The starting design is an antibody Fv, made of a heavy chain (HC) and a light chain (LC), with no well-defined predicted position on its target, a glutaredoxin from Nitrospinota. All structures and outcomes here are computed, and no binding has been measured. Residues are numbered sequentially along each chain, and each variant is compared with the baseline, the best design up to that point.

Target: MKSISLIYSSSCPNYKPTRQMLEEIGLAFIEINQDDLHEGCFGKNFSSPTVLVDNDIVIFGGETDSSEGACTTNLPDNEELRNLLSGLT

Starting design: VH: EVQLVQSGPEVKKPGASIKVSCRASGYTFTRFMITWVRQAPGQGLEWMGWINSYNGKTNSAQKFQGRVTMTTDTSTSTAYMEVRSLRSDDTAVYYCARFGGGLTGDELDDYWGQGTLVTVSS VL: DIVMTQSPLSLPVTLGQPASISCRSSRGLDTSNGINHLNWFQQRPGQSPRRLIHNASNRDSGVPDRFSGSGSRTDFTLKISRVEAEDVGVYYCMQTKSSPYTFGQGTKVEIK

In silico complex, binder last:
Amino acid sequence: MKSISLIYSSSCPNYKPTRQMLEEIGLAFIEINQDDLHEGCFGKNFSSPTVLVDNDIVIFGGETDSSEGACTTNLPDNEELRNLLSGLT
Amino acid sequence: EVQLVQSGPEVKKPGASIKVSCRASGYTFTRFMITWVRQAPGQGLEWMGWINSYNGKTNSAQKFQGRVTMTTDTSTSTAYMEVRSLRSDDTAVYYCARFGGGLTGDELDDYWGQGTLVTVSS
Amino acid sequence: DIVMTQSPLSLPVTLGQPASISCRSSRGLDTSNGINHLNWFQQRPGQSPRRLIHNASNRDSGVPDRFSGSGSRTDFTLKISRVEAEDVGVYYCMQTKSSPYTFGQGTKVEIK
């Protein structure tokens, strides 16, 4: 079964629409709060929000050179997110 | 079975350089950092730094900046740590470790290499 | 730099008796969600270190339940409820809250 991970920081509240969309789609996902990760933890390297499949495939977001306060721009809307996730069965 | 296997012991003269290798297996190398820790004979543990194996970003203790270079080779899943301008007080066992705290918070256990004794004497 | 101070530095213990090691940090190790980035390591004679406890109180896999960690912010304790011969070694606390990561001085546990 493929896994979905939502990586976020509370300093970038724009993750909240993404979380709501994942919930509405009904796909199970794991939340990874960057605020709880220690300095140097690999998960802090991602912009908030980032959605991964199988801890590898970036659906949107991605790694940045800055691990703090990096906010993802150009968030997908509900239809775009459904399309990006449509291969997950 | 995660394993970290380090290069063998070395004896060096002051002023020389040493490059210690740490070959990783049993996990996705690019999803964890590698931490370097040293221990002088009869002394405690000293954090040297970490390297992110995916993007090569490093962080190191101030006392080592300028003398220590940490690198990785993702094609061989190997981390390297080089100390230049060796002094007698650099004599220590050097450890590599994979601490928990991977990409998605799947941290449960740490894994350590066996240690590499580097002796600096004239 | 966050200074980690362990007490005692030497701890002779009788087999079967409890042991307690204190670790204090010069700054708080907690996040806003109450996670404390404090770790405990064991180093047996001649061996590599091994983490026993992460996030102040969570035992790593395979760590016997006689080991427990407690505390928050700046004050932390590792307890061994009943010391066994295999527990001989040096114990270190380590913070991973902020760079540079720092260890305590170590506490040598030995059987008297």

In this binder, HC G101R/L103G is predicted to reduce binding. The replacements add a large cation to CDR-H3 and remove a hydrophobic side chain. Neither design docks convincingly, so no contact explains the difference, and the baseline stays.

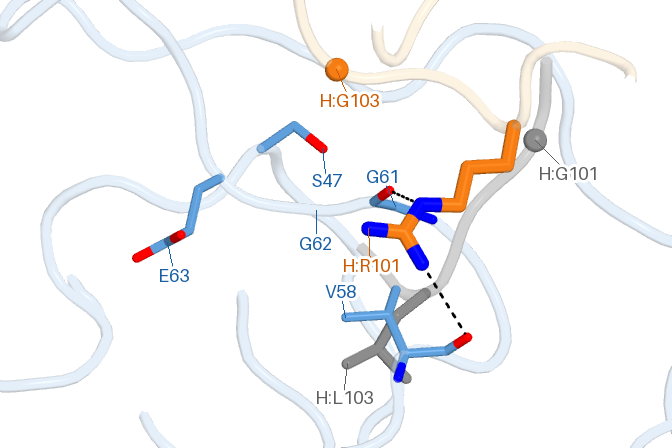
HC G101R/L103G near target S47, V58 and E63, with the old binder laid onto the new pose, old side chains gray, new ones orange and target residues blue. Dashes in these pictures mark polar contacts in a single prediction; some don't hold up in repeat predictions, and the text doesn't count them.

Incorporating HC T104H/E107D is expected to leave affinity about the same. The model can now place the binder, with the ring of HC H104 against target I32, while HC D107 makes no lasting contact. The pair is not kept.

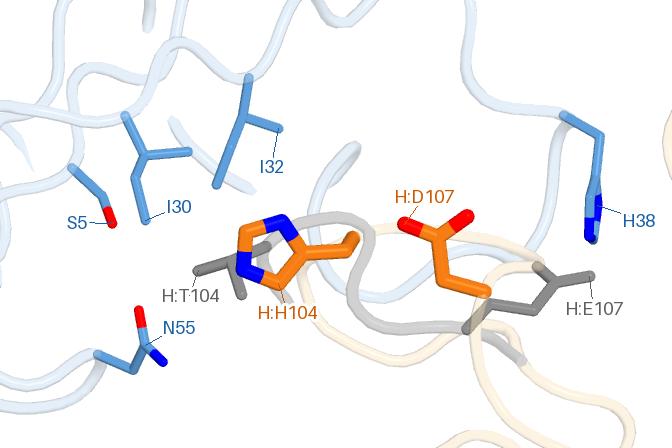
HC T104H/E107D with target I30, I32, H38 and N55.

With HC Y54K/T104H, predicted affinity increases greatly. Where the baseline has no settled interface, HC H104 rests on target I32 and HC K54, in CDR-H2, forms a salt bridge with target E63. The histidine brought no gain in the previous pairing, so the new charge pair may help here, although it is not tested alone. This variant becomes the baseline.

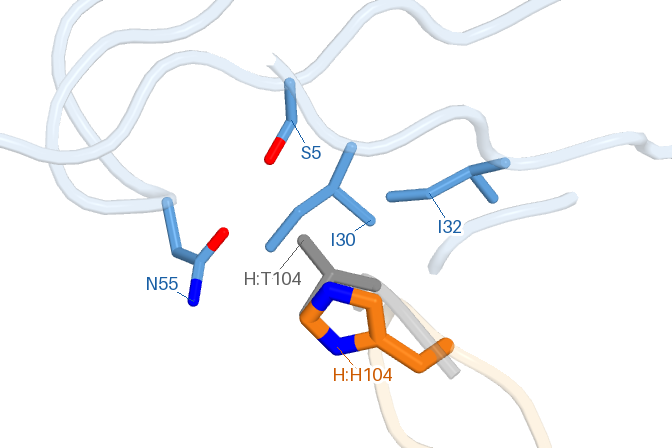
HC T104H with target S5, I30, I32 and N55.

HC M33E/K54Y with LC T96S reduces predicted binding. In CDR-H1, HC M33 lies against target G40, whereas glutamate hydrogen-bonds to target H38. HC Y54 trades the salt bridge for a hydrogen bond to target E63 and packing on F42. The smaller LC S96 only grazes target H38, and HC G101 loses its backbone bond to target F42. These losses may outweigh the new contacts, and the baseline stands.

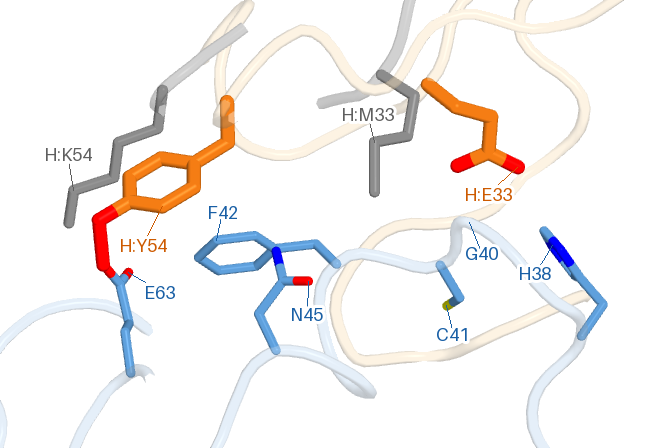
HC M33E/K54Y with target H38, G40, F42 and E63.

Incorporating HC R31K/N59Y/G102R is expected to reduce affinity sharply. The binder loses its defined position. In the baseline, HC R31 pairs with target D56, HC N59 hydrogen-bonds to target E39, and the backbone of HC G102 bonds to that of target F42 and G43. So close an approach may leave no room for arginine, but the three effects cannot be separated. None is kept.

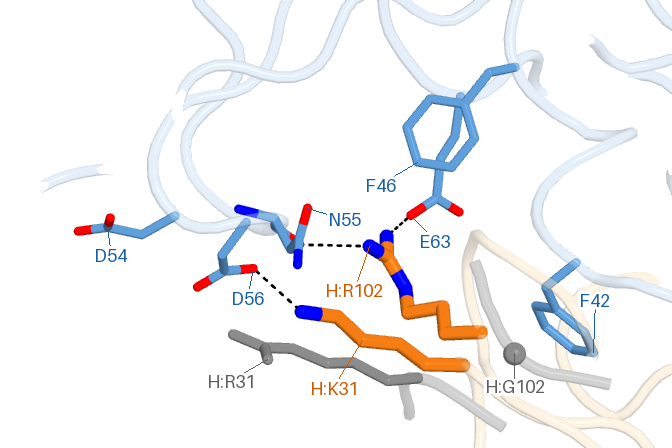
HC R31K/G102R with target F42, N55, D56 and E63.

With HC W50Y and LC L29I, predicted affinity increases. HC W50 in CDR-H2 covers target E39 and G40, while the smaller tyrosine just brushes E39. LC position 29 has no steady contact before or after. Elsewhere, HC N55 gains a hydrogen bond to the target D65 backbone and HC D106 meets target H38, while LC Y101 lets go of that histidine. The binder may settle better around the smaller ring, though the contacts give no clear cause. Both replacements enter the baseline.

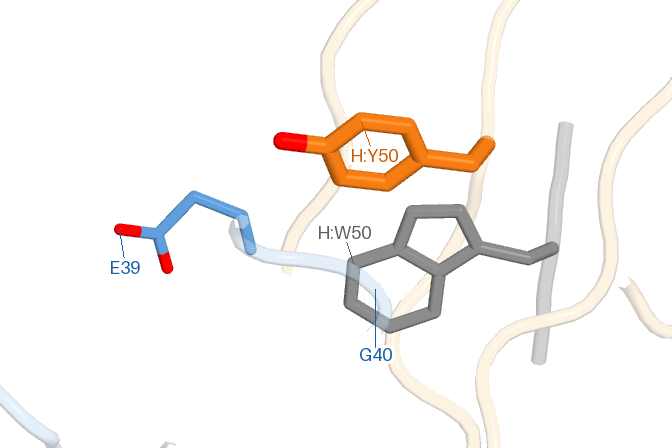
HC W50Y with target E39 and G40.

HC M33E/K54Y with LC H37F greatly reduces predicted binding. HC E33 keeps contact with target G40 but not E39, and HC Y54 again gives up the salt bridge to target E63. In CDR-L1, phenylalanine preserves packing but cannot make the hydrogen bond from LC H37 to the target D36 backbone. That loss, or an added negative charge near an acidic loop, could be costly. The baseline is unchanged.

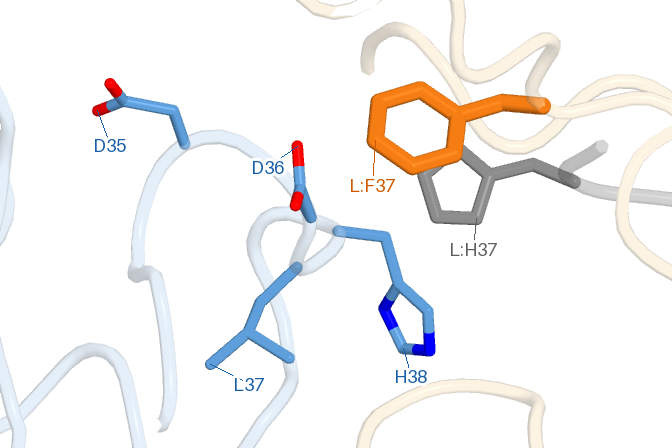
LC H37F with target D35, D36, L37 and H38.

Incorporating HC N52A/K54Y with LC P100S is expected to boost affinity. HC Y54 now sits differently: in place of the lysine's salt bridge to target E63, it hydrogen-bonds to the backbone of target G40 and C41 and packs against those residues, F42 and N45. HC position 52 has only marginal contact before and after, and LC position 100 has no steady contact. The small alanine may make room for the tyrosine, which would explain why K54Y lacked this fit beside asparagine. All three replacements are carried forward.

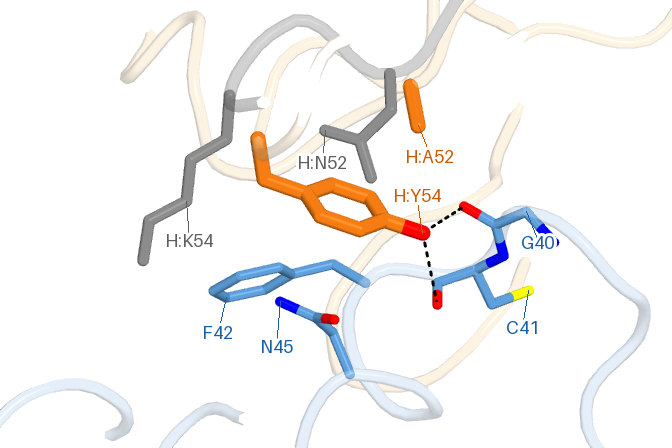
HC N52A/K54Y with target G40, C41, F42 and N45, with the old binder laid onto the new pose.

With HC M33Y and LC T96Q, predicted affinity decreases. Both add hydrogen bonds to existing packing, HC Y33 to the target E39 backbone and LC Q96 to target H38. However, HC Y50 and Y54 both lose contact with target G40. The bulky ring probably crowds out its neighbors, showing how a local gain can cost more nearby. The baseline stays.

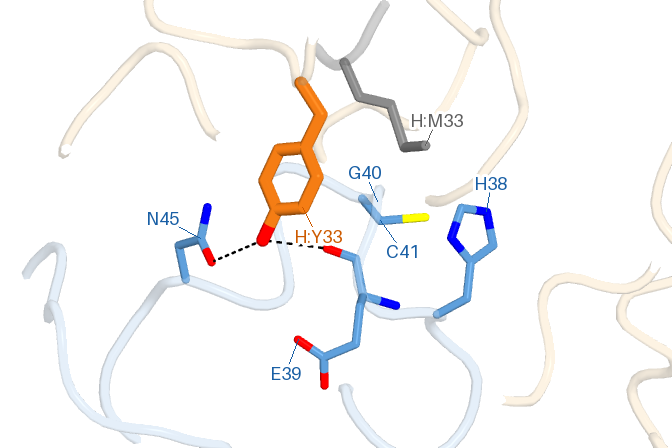
HC M33Y with target H38, E39, G40 and C41.

In this binder, HC G101T/G105L is predicted to weaken binding greatly. No reliable docking remains. In the baseline, HC G101 bonds backbone to backbone with target F42, and HC G105 skims target L37 and C41. Branched side chains may obstruct this close fit or change the shape of CDR-H3, and both glycines are retained.

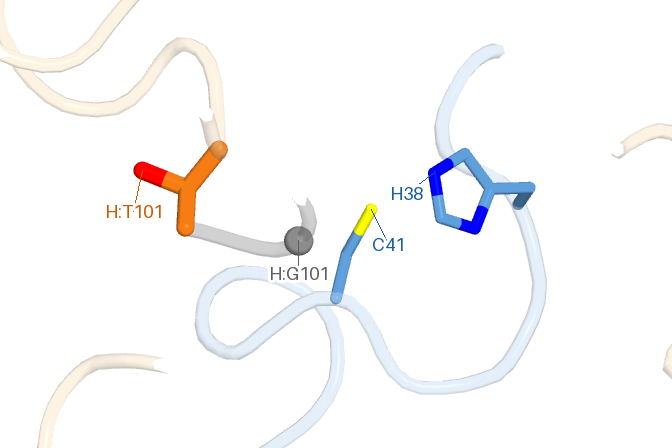
HC G101T near target H38 and C41, with the variant laid onto the baseline pose.

Incorporating HC G101P with LC Y101K is expected to cut affinity steeply. The binder again has no settled position. Proline restricts the backbone and lacks an amide hydrogen, either of which could disrupt the pairing with target F42. Lysine removes the CDR-L3 tyrosine that hydrogen-bonds to target H38 and the E39 backbone. Neither replacement is kept.

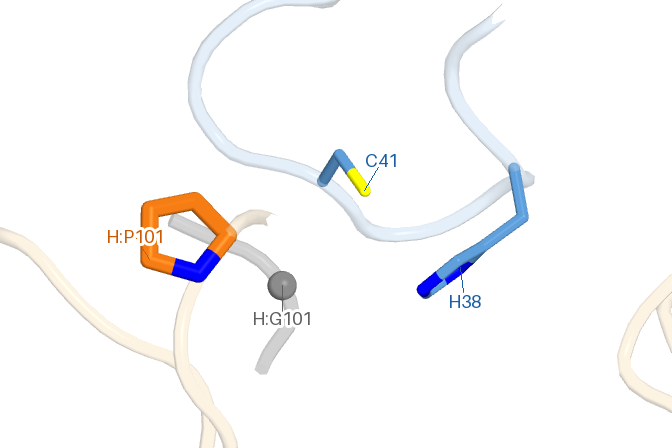
HC G101P near target H38 and C41, with the variant laid onto the baseline pose.

With HC K57T/L103G, predicted affinity falls sharply. The model cannot place the complex with confidence. Baseline HC L103 nestles among target I32, F42, F46, L52 and N55, a largely hydrophobic patch that glycine would leave unfilled. Threonine may also be too short to reach the target D65 backbone as HC K57 does. The baseline stands.

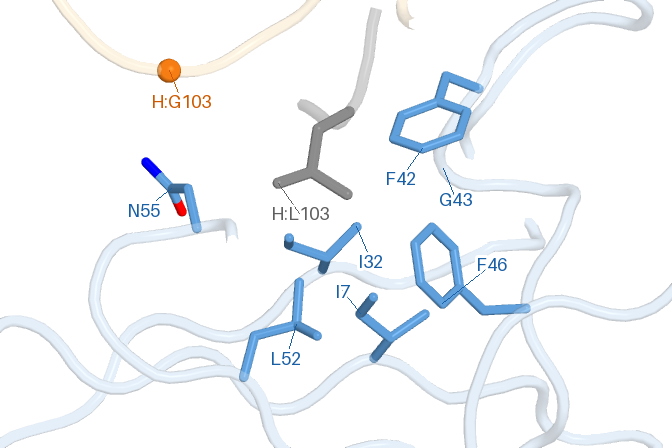
HC L103G near target I32, F42, F46 and L52, with the variant laid onto the baseline pose.

HC R31K with LC N33T/T96S greatly reduces predicted binding. Yet HC K31 keeps the arginine's contacts with target F42, N55 and D56, LC T33 still hydrogen-bonds to target D36 while its packing moves to D35, and LC S96 still touches target H38. Elsewhere, HC Y54 loses packing on target G40 and HC H104 loses a hydrogen bond to target N55. These modest changes do not readily explain so large a drop. The variant is set aside.

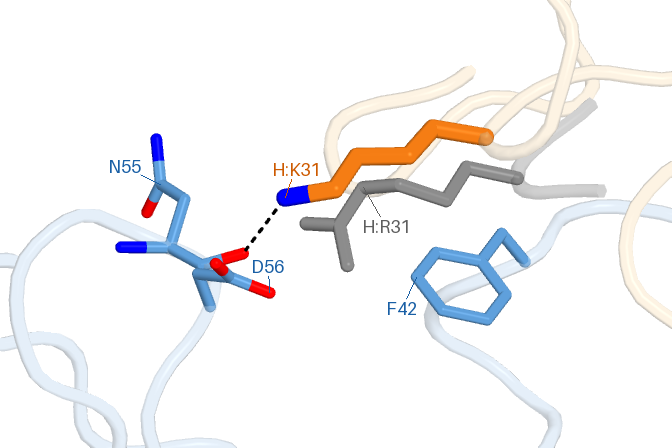
HC R31K with target F42, N55 and D56.

Incorporating HC L103N with LC I35L is expected to lower affinity greatly. Docking becomes uncertain. Asparagine is close to leucine in size, but its polar amide is probably ill suited to the patch around target F42 and L52. The LC replacement also reshapes a side chain that rests on target D36, so the cause may be shared. The baseline stays.

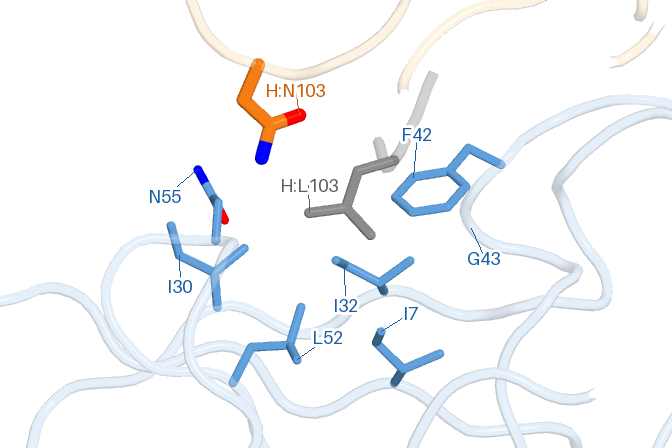
HC L103N near target I7, I32, F42 and L52, with the variant laid onto the baseline pose.

With HC M33Y and LC I35Y, predicted affinity drops steeply. HC Y33 touches target G40, as methionine does, but LC Y35 loses the isoleucine's contact with target D36, and the binder shifts. HC R31 gains a salt bridge to target E63, while HC Y54 loses its bond to the target C41 backbone and its packing on G40 and C41. Crowding by HC Y33 is again plausible, and neither replacement is kept.

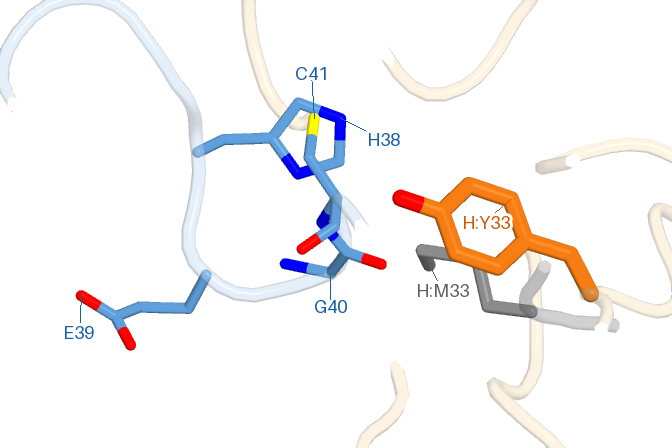
HC M33Y with target H38, E39, G40 and C41.

In this binder, HC L103Q with LC Y101L is predicted to reduce binding greatly. No dependable arrangement emerges. Glutamine offers a polar group to the hydrophobic patch that HC L103 fills, and leucine cannot reproduce the hydrogen bonds from LC Y101 to target H38 and E39. Either could be responsible, and the baseline is retained.

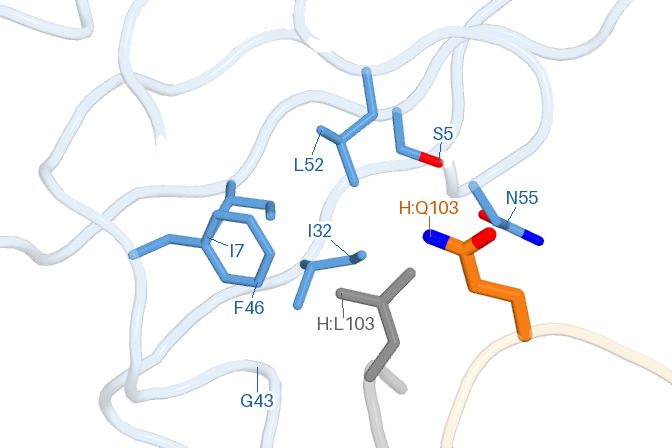
HC L103Q near target I32, F46, L52 and N55, with the variant laid onto the baseline pose.

The best design overall carries HC W50Y/N52A/T104H and LC L29I/P100S, with HC position 54 back at its original tyrosine. It is predicted to bind far better than the start, although confidence in its interface is only moderate.

Final design: VH: EVQLVQSGPEVKKPGASIKVSCRASGYTFTRFMITWVRQAPGQGLEWMGYIASYNGKTNSAQKFQGRVTMTTDTSTSTAYMEVRSLRSDDTAVYYCARFGGGLHGDELDDYWGQGTLVTVSS VL: DIVMTQSPLSLPVTLGQPASISCRSSRGIDTSNGINHLNWFQQRPGQSPRRLIHNASNRDSGVPDRFSGSGSRTDFTLKISRVEAEDVGVYYCMQTKSSSYTFGQGTKVEIK

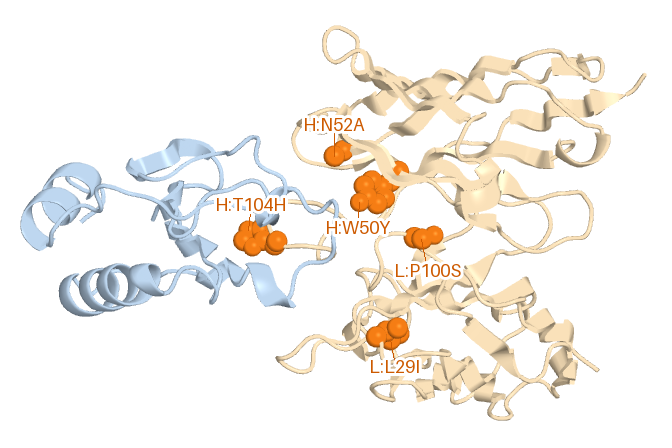
The whole final complex, with the target pale blue, the binder pale orange and side chains that differ from the start as orange spheres.

On this target, the predictions favor a hydrophobic side chain, HC L103, in the patch formed by target I32, F42, F46 and L52, with HC H104 alongside on target I32 and N55. They favor glycines at HC 101 and 102, whose backbones pair with target F42 and G43. Around target E39 to C41, the preferred arrangement is HC M33, Y50 and Y54, with a small alanine at HC 52.

Polar groups complete the modelled interface. LC T31, N33 and H37 hydrogen-bond to target D36, and LC Y101 and HC D106 to target H38, with LC I35 and T96 packing on those two residues respectively. At the edges, HC R31 pairs with target D56 and HC K57 reaches the target D65 backbone.

The predictions argue against replacing the CDR-H3 glycines, making HC 103 polar or tiny, placing glutamate or tyrosine at HC 33, and removing the hydrogen-bonding rings of LC H37 and Y101. Since every replacement was made alongside others, these preferences remain inferences from the combinations tried.